# Substitutions in a nanobody against a DUF3343 domain-containing protein

Target, a DUF3343 domain-containing protein from Bacillota: MNKEKVLIITFKSIQDVLELESITKNGRMIPVPSCVKAGCGMCFMSKDLNIEKWRVFLEENNISYEDIVRVNF

Starting nanobody, numbered sequentially along the chain: QVQLQESGGGLVQAGGSLRLSCAASGRTISDYIFGWFRQAPGKEREFVAAIGWNGSYRKYVDSVKGRFTISRDNSKNTVYLEMNSLKPEDTAVYYCGAKEYFSGRLDSEKNYQYWGQGTQVTVSS

A model of the two together, with the target as the first chain:
């Protein structure tokens, strides 16, 4: 039985996560999983695994982010 | 389907202020992203400002940053554009647009599905 892959976008600021959540319904804000990075914080999770699509969307709408990765979750 | 009607335009002296309203009917505005666009005579419609459905995202064209504020009031089913320090170059018909689909650039008119009729803003020197 395999875990389902998800896309995670990490941010330096919760304000950037809230901005992304305000312009897409293709995911949701979650606490940062420990498998992604240590510490506390919020990130954005989506079942749409297309990293380049997300990167373009974030950049064309001027939303700052740290990283975009796929993880088993 | 959402229907949009702009109001609040008019004639104002340079340096003055106006507040535009975009009243929505047919649907609540809570599920829509909104944008303000403007069109001067002989020019294409240009992006002014956009606001995400919960208000956390706001974007402005550079020429209006610090002078214009987009906001939304879900209880009044209305989106606003507060315009301060108006200049003659701000003269245009202002249009409110709404988008239901959440992808693409928010500063591109092609991504908005619903439009009001426009309200004229004229800034005299």
């Amino acid at each position: 039985m395999n875990k389902e892959k998800v896309l995670i976008i990490t941010f330096k600021s919760i304000q950037d996560v809230l901005e992304l959540e305000s312009i897409t319904k293709n995911g949701r804000m979650i606490p940062v999983p420990s498998c992604v990075k240590a510490g506390c914080g919020m990130c954005f999770m989506s079942k749409d695994l297309n990293i380049e699509k997300w990167r373009v969307f974030l950049e064309e709408n001027n939303i700052s982010y740290e990283d975009i990765v796929r993880v088993n979750f | 389907q959402v229907q949009l009607q702009e109001s609040g335009g008019g004639l104002v002296q340079a340096g003055g202020s106006l507040r535009l309203s975009c009243a929505a009917s047919g649907r609540t505005i809570s599920d829509y992203i909104f944008g303000w666009f403007r069109q001067a005579p002989g020019k294409e419609r240009e992006f002014v400002a956009a606001i995400g459905w919960n208000g956390s995202y706001r974007k402005y064209v550079d020429s209006v940053k610090g002078r214009f504020t987009i906001s939304r009031d879900n209880s009044k089913n209305t989106v606003y554009l507060e315009m301060n320090s108006l200049k003659p170059e701000d003269t245009a018909v202002y249009y409110c647009g709404a988008k239901e689909y959440f992808s693409g650039r928010l500063d591109s008119e092609k991504n908005y599905q619903y439009w009001g009729q426009g309200t004229q803003v004229t800034v005299s020197s």

The structures are models, and every effect on binding is a computed estimate that has not been tested at the bench.

## Step 1: L106F

L106F, in CDR3, takes computed binding down. The leucine rests against target I23 while its backbone hydrogen-bonds to target N61, but with phenylalanine the model finds no reliable docking. The ring may be too bulky for this spot. The starting design remains the incumbent.

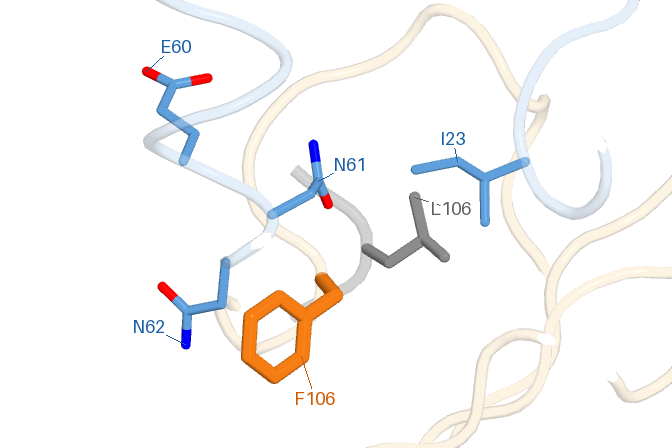
L106F near target I23 and N61, with the old side chain gray, the new one orange and target residues blue. These views use one predicted model apiece and draw its polar contacts as dashes; only those that persist from model to model count as bonds in the text.

## Step 2: W53Y/L106V

With W53Y/L106V, computed binding goes up, and both substitutions carry forward. In CDR2, tyrosine gives up the tryptophan's packing on target E21 and K25 but retains the backbone hydrogen bonds to S22. Valine preserves the leucine's contacts with target I23 and N61, while binder K59 loses its bond to target E60. Smaller side chains may seat more easily, though the contacts show no obvious gain.

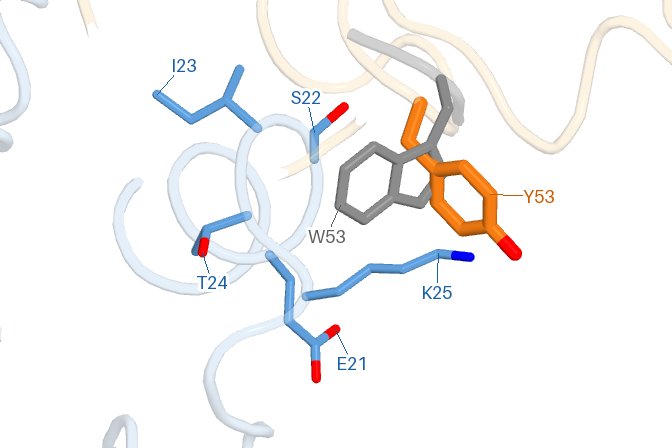
W53Y beside target E21, S22 and K25.

## Step 3: D31R/G104L

Computed binding goes down sharply with D31R/G104L, which yields no dependable model of the complex. In the incumbent, D31 of CDR1 only grazes target K25, and G104 of CDR3 hydrogen-bonds through its backbone to target N61. Arginine could repel the lysine, or leucine could crowd the backbone contact. Neither is kept.

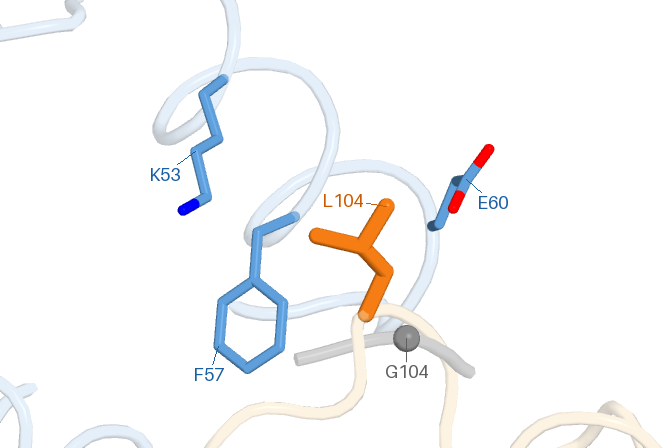
G104L with target K53, F57 and E60.

## Step 4: N54Y/G104H

N54Y/G104H also sends computed binding far down, so the incumbent stands. Binder N54 had hydrogen-bonded to target S22 through both side chain and backbone, and G104 to target N61. The variant has no trustworthy pose to inspect, but either ring could plausibly obstruct these short-range polar contacts.

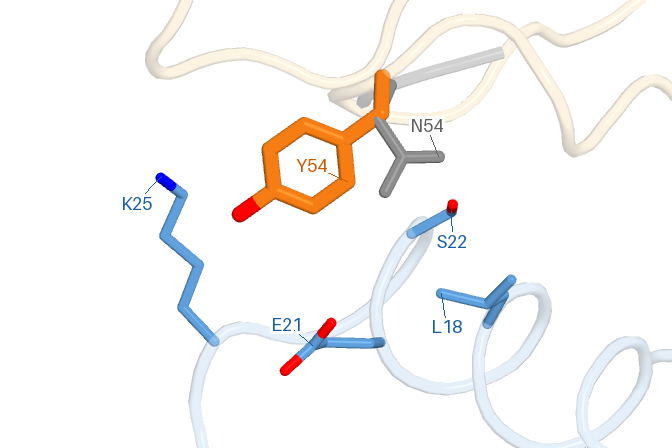
N54Y near target L18, E21, S22 and K25.

## Step 5: Y101R/S103F

Y101R/S103F brings computed binding up and becomes the incumbent. In CDR3, S103 scarcely reached target F57, whereas phenylalanine lies against N26, K53, W54 and F57, a largely aromatic patch well suited to a ring. R101 gives up the tyrosine's packing on target K25 and finds no consistent partner.

Binder S30 and F102 also gain backbone hydrogen bonds, to target K25 and T24 respectively. The new aromatic packing is a tempting explanation, but the two substitutions are not separated here.

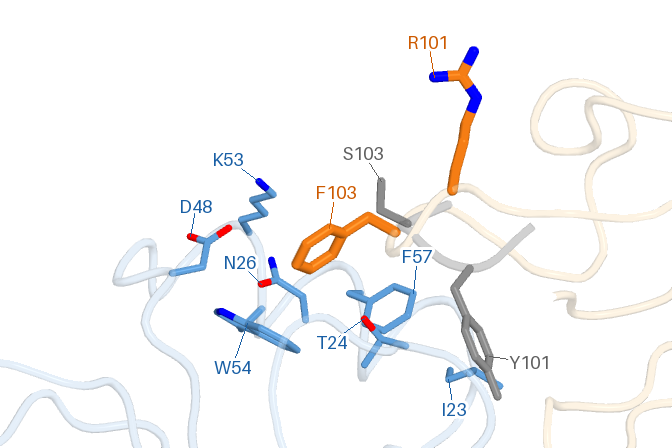
Y101R/S103F with target I23, T24, N26, K53, W54 and F57.

## Step 6: F103E

F103E leaves computed binding about level. Glutamate loses the ring's packing on target N26, W54 and F57 but forms a salt bridge with K53, and neighboring binder F102 lets go of target T24 and N26. The charge pair apparently compensates for the lost packing. The incumbent keeps its phenylalanine.

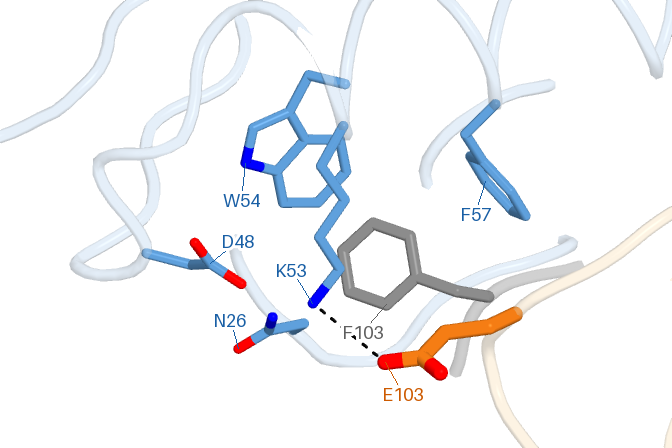
F103E beside target K53, W54 and F57.

## Step 7: S56G/R105N

After S56G/R105N, computed binding goes down steeply, and the pair is dropped. In CDR2, glycine trades the serine's packing on target L18 for a backbone hydrogen bond to S22. In CDR3, N105 still touches target E60 but lacks the backbone bond that R105 made to it.

Binder N54 also loosens its hold on target S22, and K59 loses target N62. A more flexible CDR2 could be responsible, as could removing a positive charge beside a glutamate.

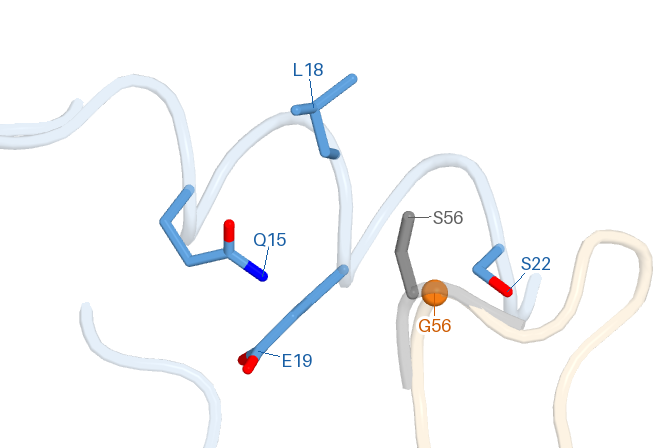
S56G near target L18, E19 and S22.

## Step 8: K59N/F103Q

K59N/F103Q drives computed binding far down and is set aside. The shorter asparagine in CDR2 does not sustain the lysine's hydrogen bond to target N62. Q103 touches only target K53, with neither phenylalanine's aromatic packing nor glutamate's salt bridge. That fits the idea that position 103 needs one or the other, although K59N may contribute.

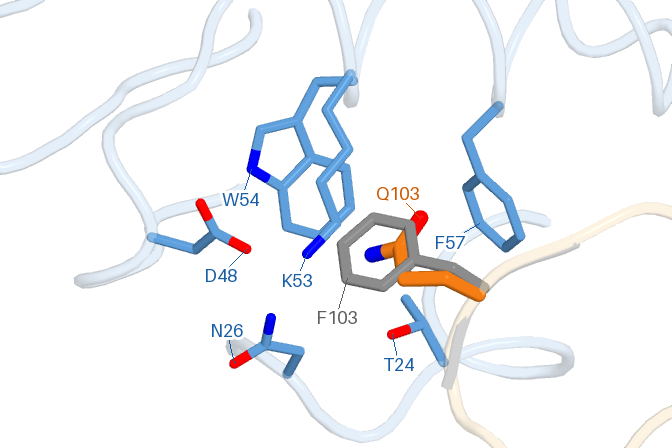
F103Q with target N26, K53, W54 and F57.

## Step 9: I33L/V106E

For I33L/V106E, computed binding goes down heavily and the docking becomes uncertain. Both I33 in CDR1 and V106 in CDR3 pack against target I23 in the incumbent. Leucine alters the shape of that greasy contact, while glutamate brings a charge that would be costly to bury. Both original residues stay.

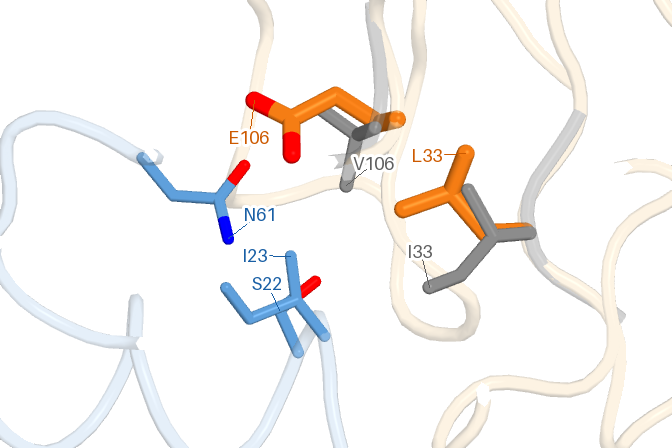
I33L/V106E laid onto the earlier design's pose, near target S22, I23 and N61.

## Step 10: N54W

N54W alone takes computed binding down. Tryptophan packs on target S22 and K25 and hydrogen-bonds to the E21 backbone, but forfeits the asparagine's bonds to S22. Its CDR2 neighbors also suffer: Y53 loses a bond to target S22, S56 its contact with L18, and Y57 its bond to N61. The large ring seems to unsettle the loop's fit, and N54 is retained.

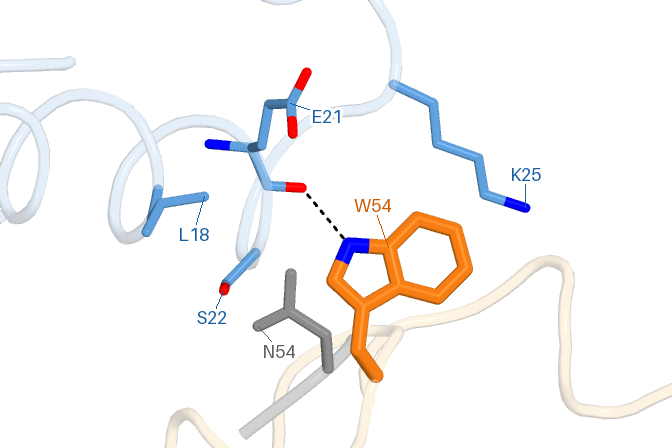
N54W beside target E21, S22 and K25.

## Step 11: Y53F/G104A

Y53F/G104A pushes computed binding a long way down, leaving the incumbent in place. F53 keeps the backbone bonds to target S22, but not the packing that Y53 by now makes on I23, T24 and K25. A104 loses glycine's hydrogen bond to target N61 and merely brushes F57 and N61. Even a methyl group may hold this backbone away from the target, though the missing tyrosine hydroxyl could also matter.

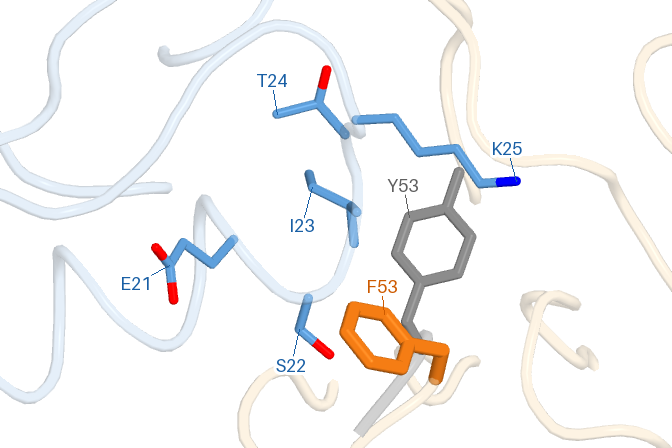
Y53F with target S22, I23, T24 and K25.

## Step 12: Y53N

Computed binding goes up with Y53N, the new incumbent. Asparagine preserves the backbone bonds to target S22 and adds one from its side chain. It withdraws from target I23, T24 and K25, and binder R101 now packs on that stretch and hydrogen-bonds to the backbones of E21 and T24.

The bonds that binder S30 and F102 gained in step 5 disappear. A small polar residue at 53 seems both to suit the target serine and to leave room for the arginine.

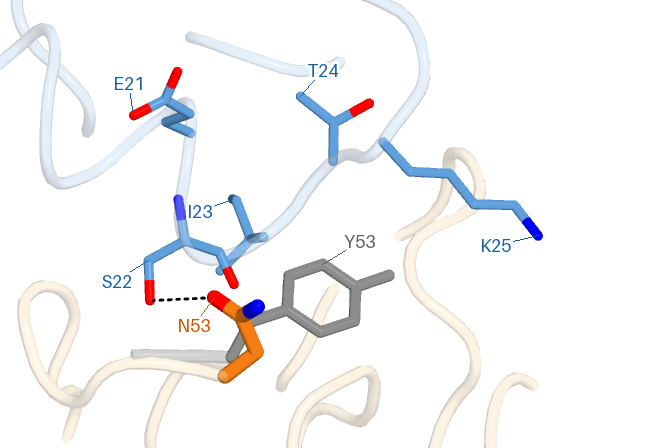
Y53N near target E21, S22, I23, T24 and K25.

## Step 13: N53Q/G104F

N53Q/G104F sends computed binding sharply down and is discarded. Glutamine, a methylene longer, maintains the backbone bonds to target S22 but loses asparagine's side-chain bond and packing there. F104 gives up the backbone bond to target N61 and makes only glancing contact. Either loss could account for the drop.

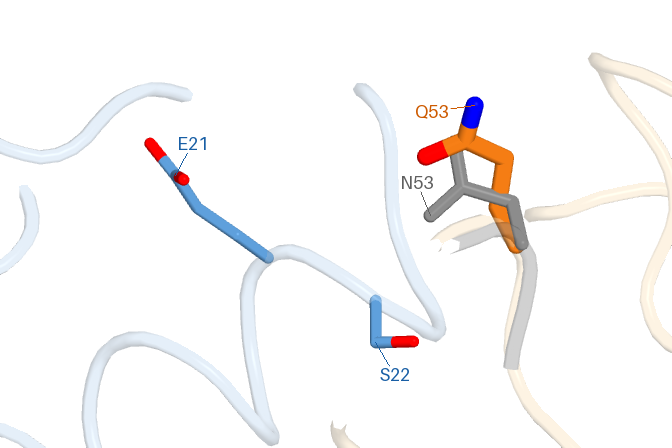
N53Q beside target E21 and S22.

## Step 14: R101Q/F103G

With R101Q/F103G, computed binding goes down, so the incumbent holds. Q101 still lies along target I23, T24 and K25 and keeps the backbone bond to K25, but exchanges arginine's bonds to the E21 and T24 backbones for one to S22. G103 abandons target K53 and W54 and hardly meets F57. The glutamine looks like a partial stand-in, while glycine has nothing to cover the aromatic patch.

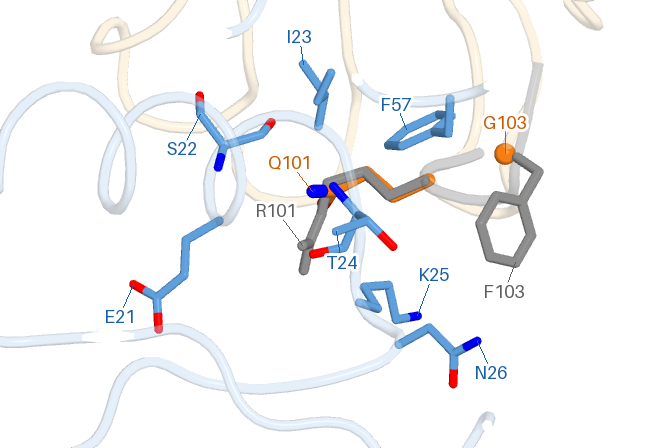
R101Q/F103G with target E21, S22, T24, K25 and F57.

## Step 15: F103Y/G104Y

F103Y/G104Y takes computed binding far down. Y103 keeps the packing on target K53, W54 and F57 and adds hydrogen bonds to N26 and D48. However, Y104 loses the backbone bond to target N61, and binder R101 loses its backbone bond to target K25. Since every replacement of G104 has accompanied a large drop, suspicion falls there, leaving the merit of Y103 unresolved. Neither carries forward.

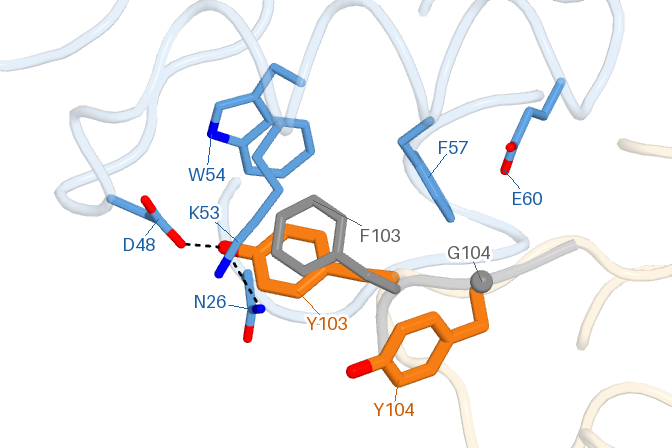
F103Y/G104Y near target N26, D48, K53, W54, F57 and E60.

## Step 16: R105N/V106A

Computed binding goes down markedly for R105N/V106A, and no convincing pose emerges. In the incumbent, which stays, R105 rests on target E60 and the V106 backbone bonds to target N61. Removing charge and hydrophobic bulk may leave this end of CDR3 poorly supported. R105N has now featured in two large drops, though never alone.

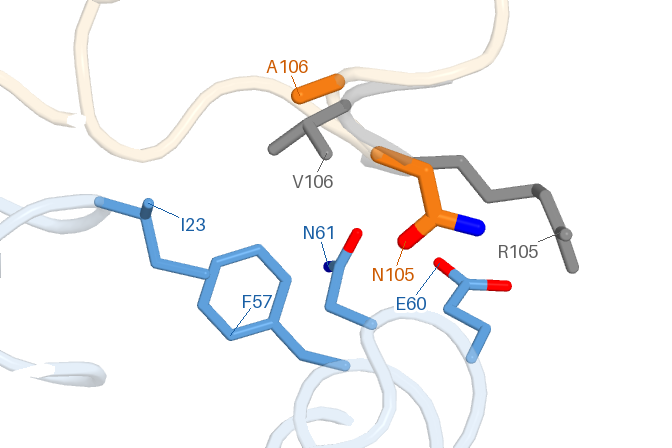
R105N/V106A laid onto the earlier design's pose, with target I23, F57, E60 and N61.

## Step 17: Y57I/E100I

Y57I/E100I brings computed binding steeply down, again without a credible docking, and is rejected. Binder Y57 in CDR2 spans target E19, I23, N61 and I63 and hydrogen-bonds to the N61 backbone, whereas E100 in CDR3 only skims target K25. Isoleucine has neither the tyrosine's reach nor its hydroxyl, making Y57I the likelier cause.

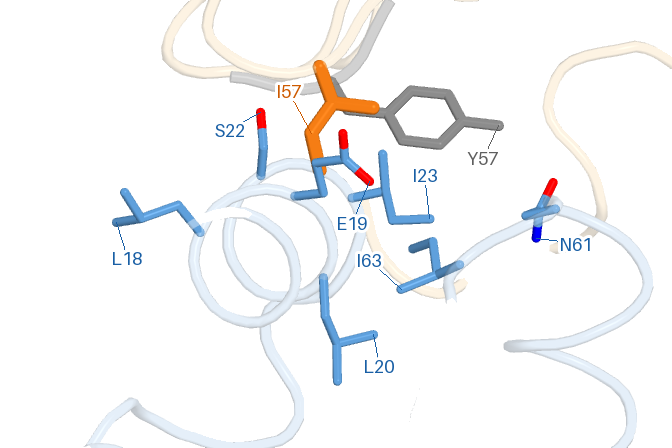
Y57I laid onto the earlier design's pose, near target E19, I23, N61 and I63.

## Step 18: R101Q/F103K

Under R101Q/F103K, computed binding goes far down and the incumbent is unchanged. Q101 packs on target I23, T24 and K25 without any of arginine's hydrogen bonds. K103 loses the ring's packing and only grazes target F57, and new contacts from binder F102 do not compensate. The drop exceeds that of step 14, which shares R101Q, suggesting that lysine is less welcome than glycine, perhaps because target K53 repels it.

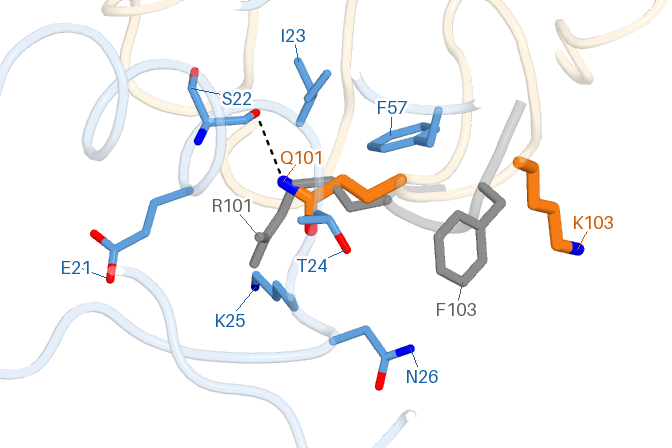
R101Q/F103K with target E21, I23, T24, K25 and F57.

## Step 19: F103I

F103I on its own sends computed binding down sharply, with no well-defined complex, so phenylalanine stays. The flat ring lies against target K53, W54 and F57, a fit that branched isoleucine probably cannot reproduce. Hydrophobicity alone appears insufficient here.

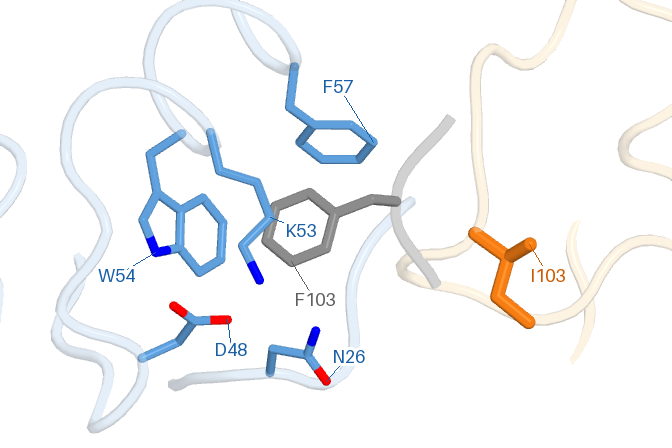
F103I laid onto the earlier design's pose, beside target K53, W54 and F57.

## What the target wants from a binder

The best design is the incumbent from step 12, carrying W53N/Y101R/S103F/L106V relative to the start. Its computed binding is far higher, and its interface is modeled with confidence.

Final sequence: QVQLQESGGGLVQAGGSLRLSCAASGRTISDYIFGWFRQAPGKEREFVAAIGNNGSYRKYVDSVKGRFTISRDNSKNTVYLEMNSLKPEDTAVYYCGAKERFFGRVDSEKNYQYWGQGTQVTVSS

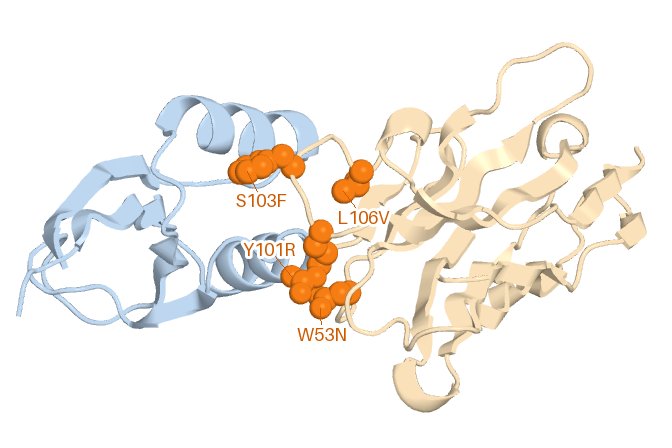
The final complex, with the target pale blue, the binder pale orange and side chains that differ from the start as orange spheres.

Around target S22, the predictions favor small polar side chains: asparagines at binder positions 53 and 54, both hydrogen-bonding to the serine. Beside them, a long donor such as R101 can reach the target backbone at E21 and T24. Target I23 is covered by binder I33, Y57 and R101, with the tyrosine also bridging to N61 and I63.

On target K53, W54 and F57, the predictions favor phenylalanine at binder position 103. Glutamate paired with K53 did about as well in the one background tested. Next to it, glycine at 104 and a compact hydrophobic residue at 106 present their backbones to target N61, flanked by binder R105 on E60 and K59 on N62.

The clearest things to avoid, each tested singly, are tryptophan at binder position 54, isoleucine at 103 and phenylalanine at 106. The models also argue against any side chain at 104, a positive charge at 103, and replacing Y57 or R105, though that evidence comes only from paired substitutions.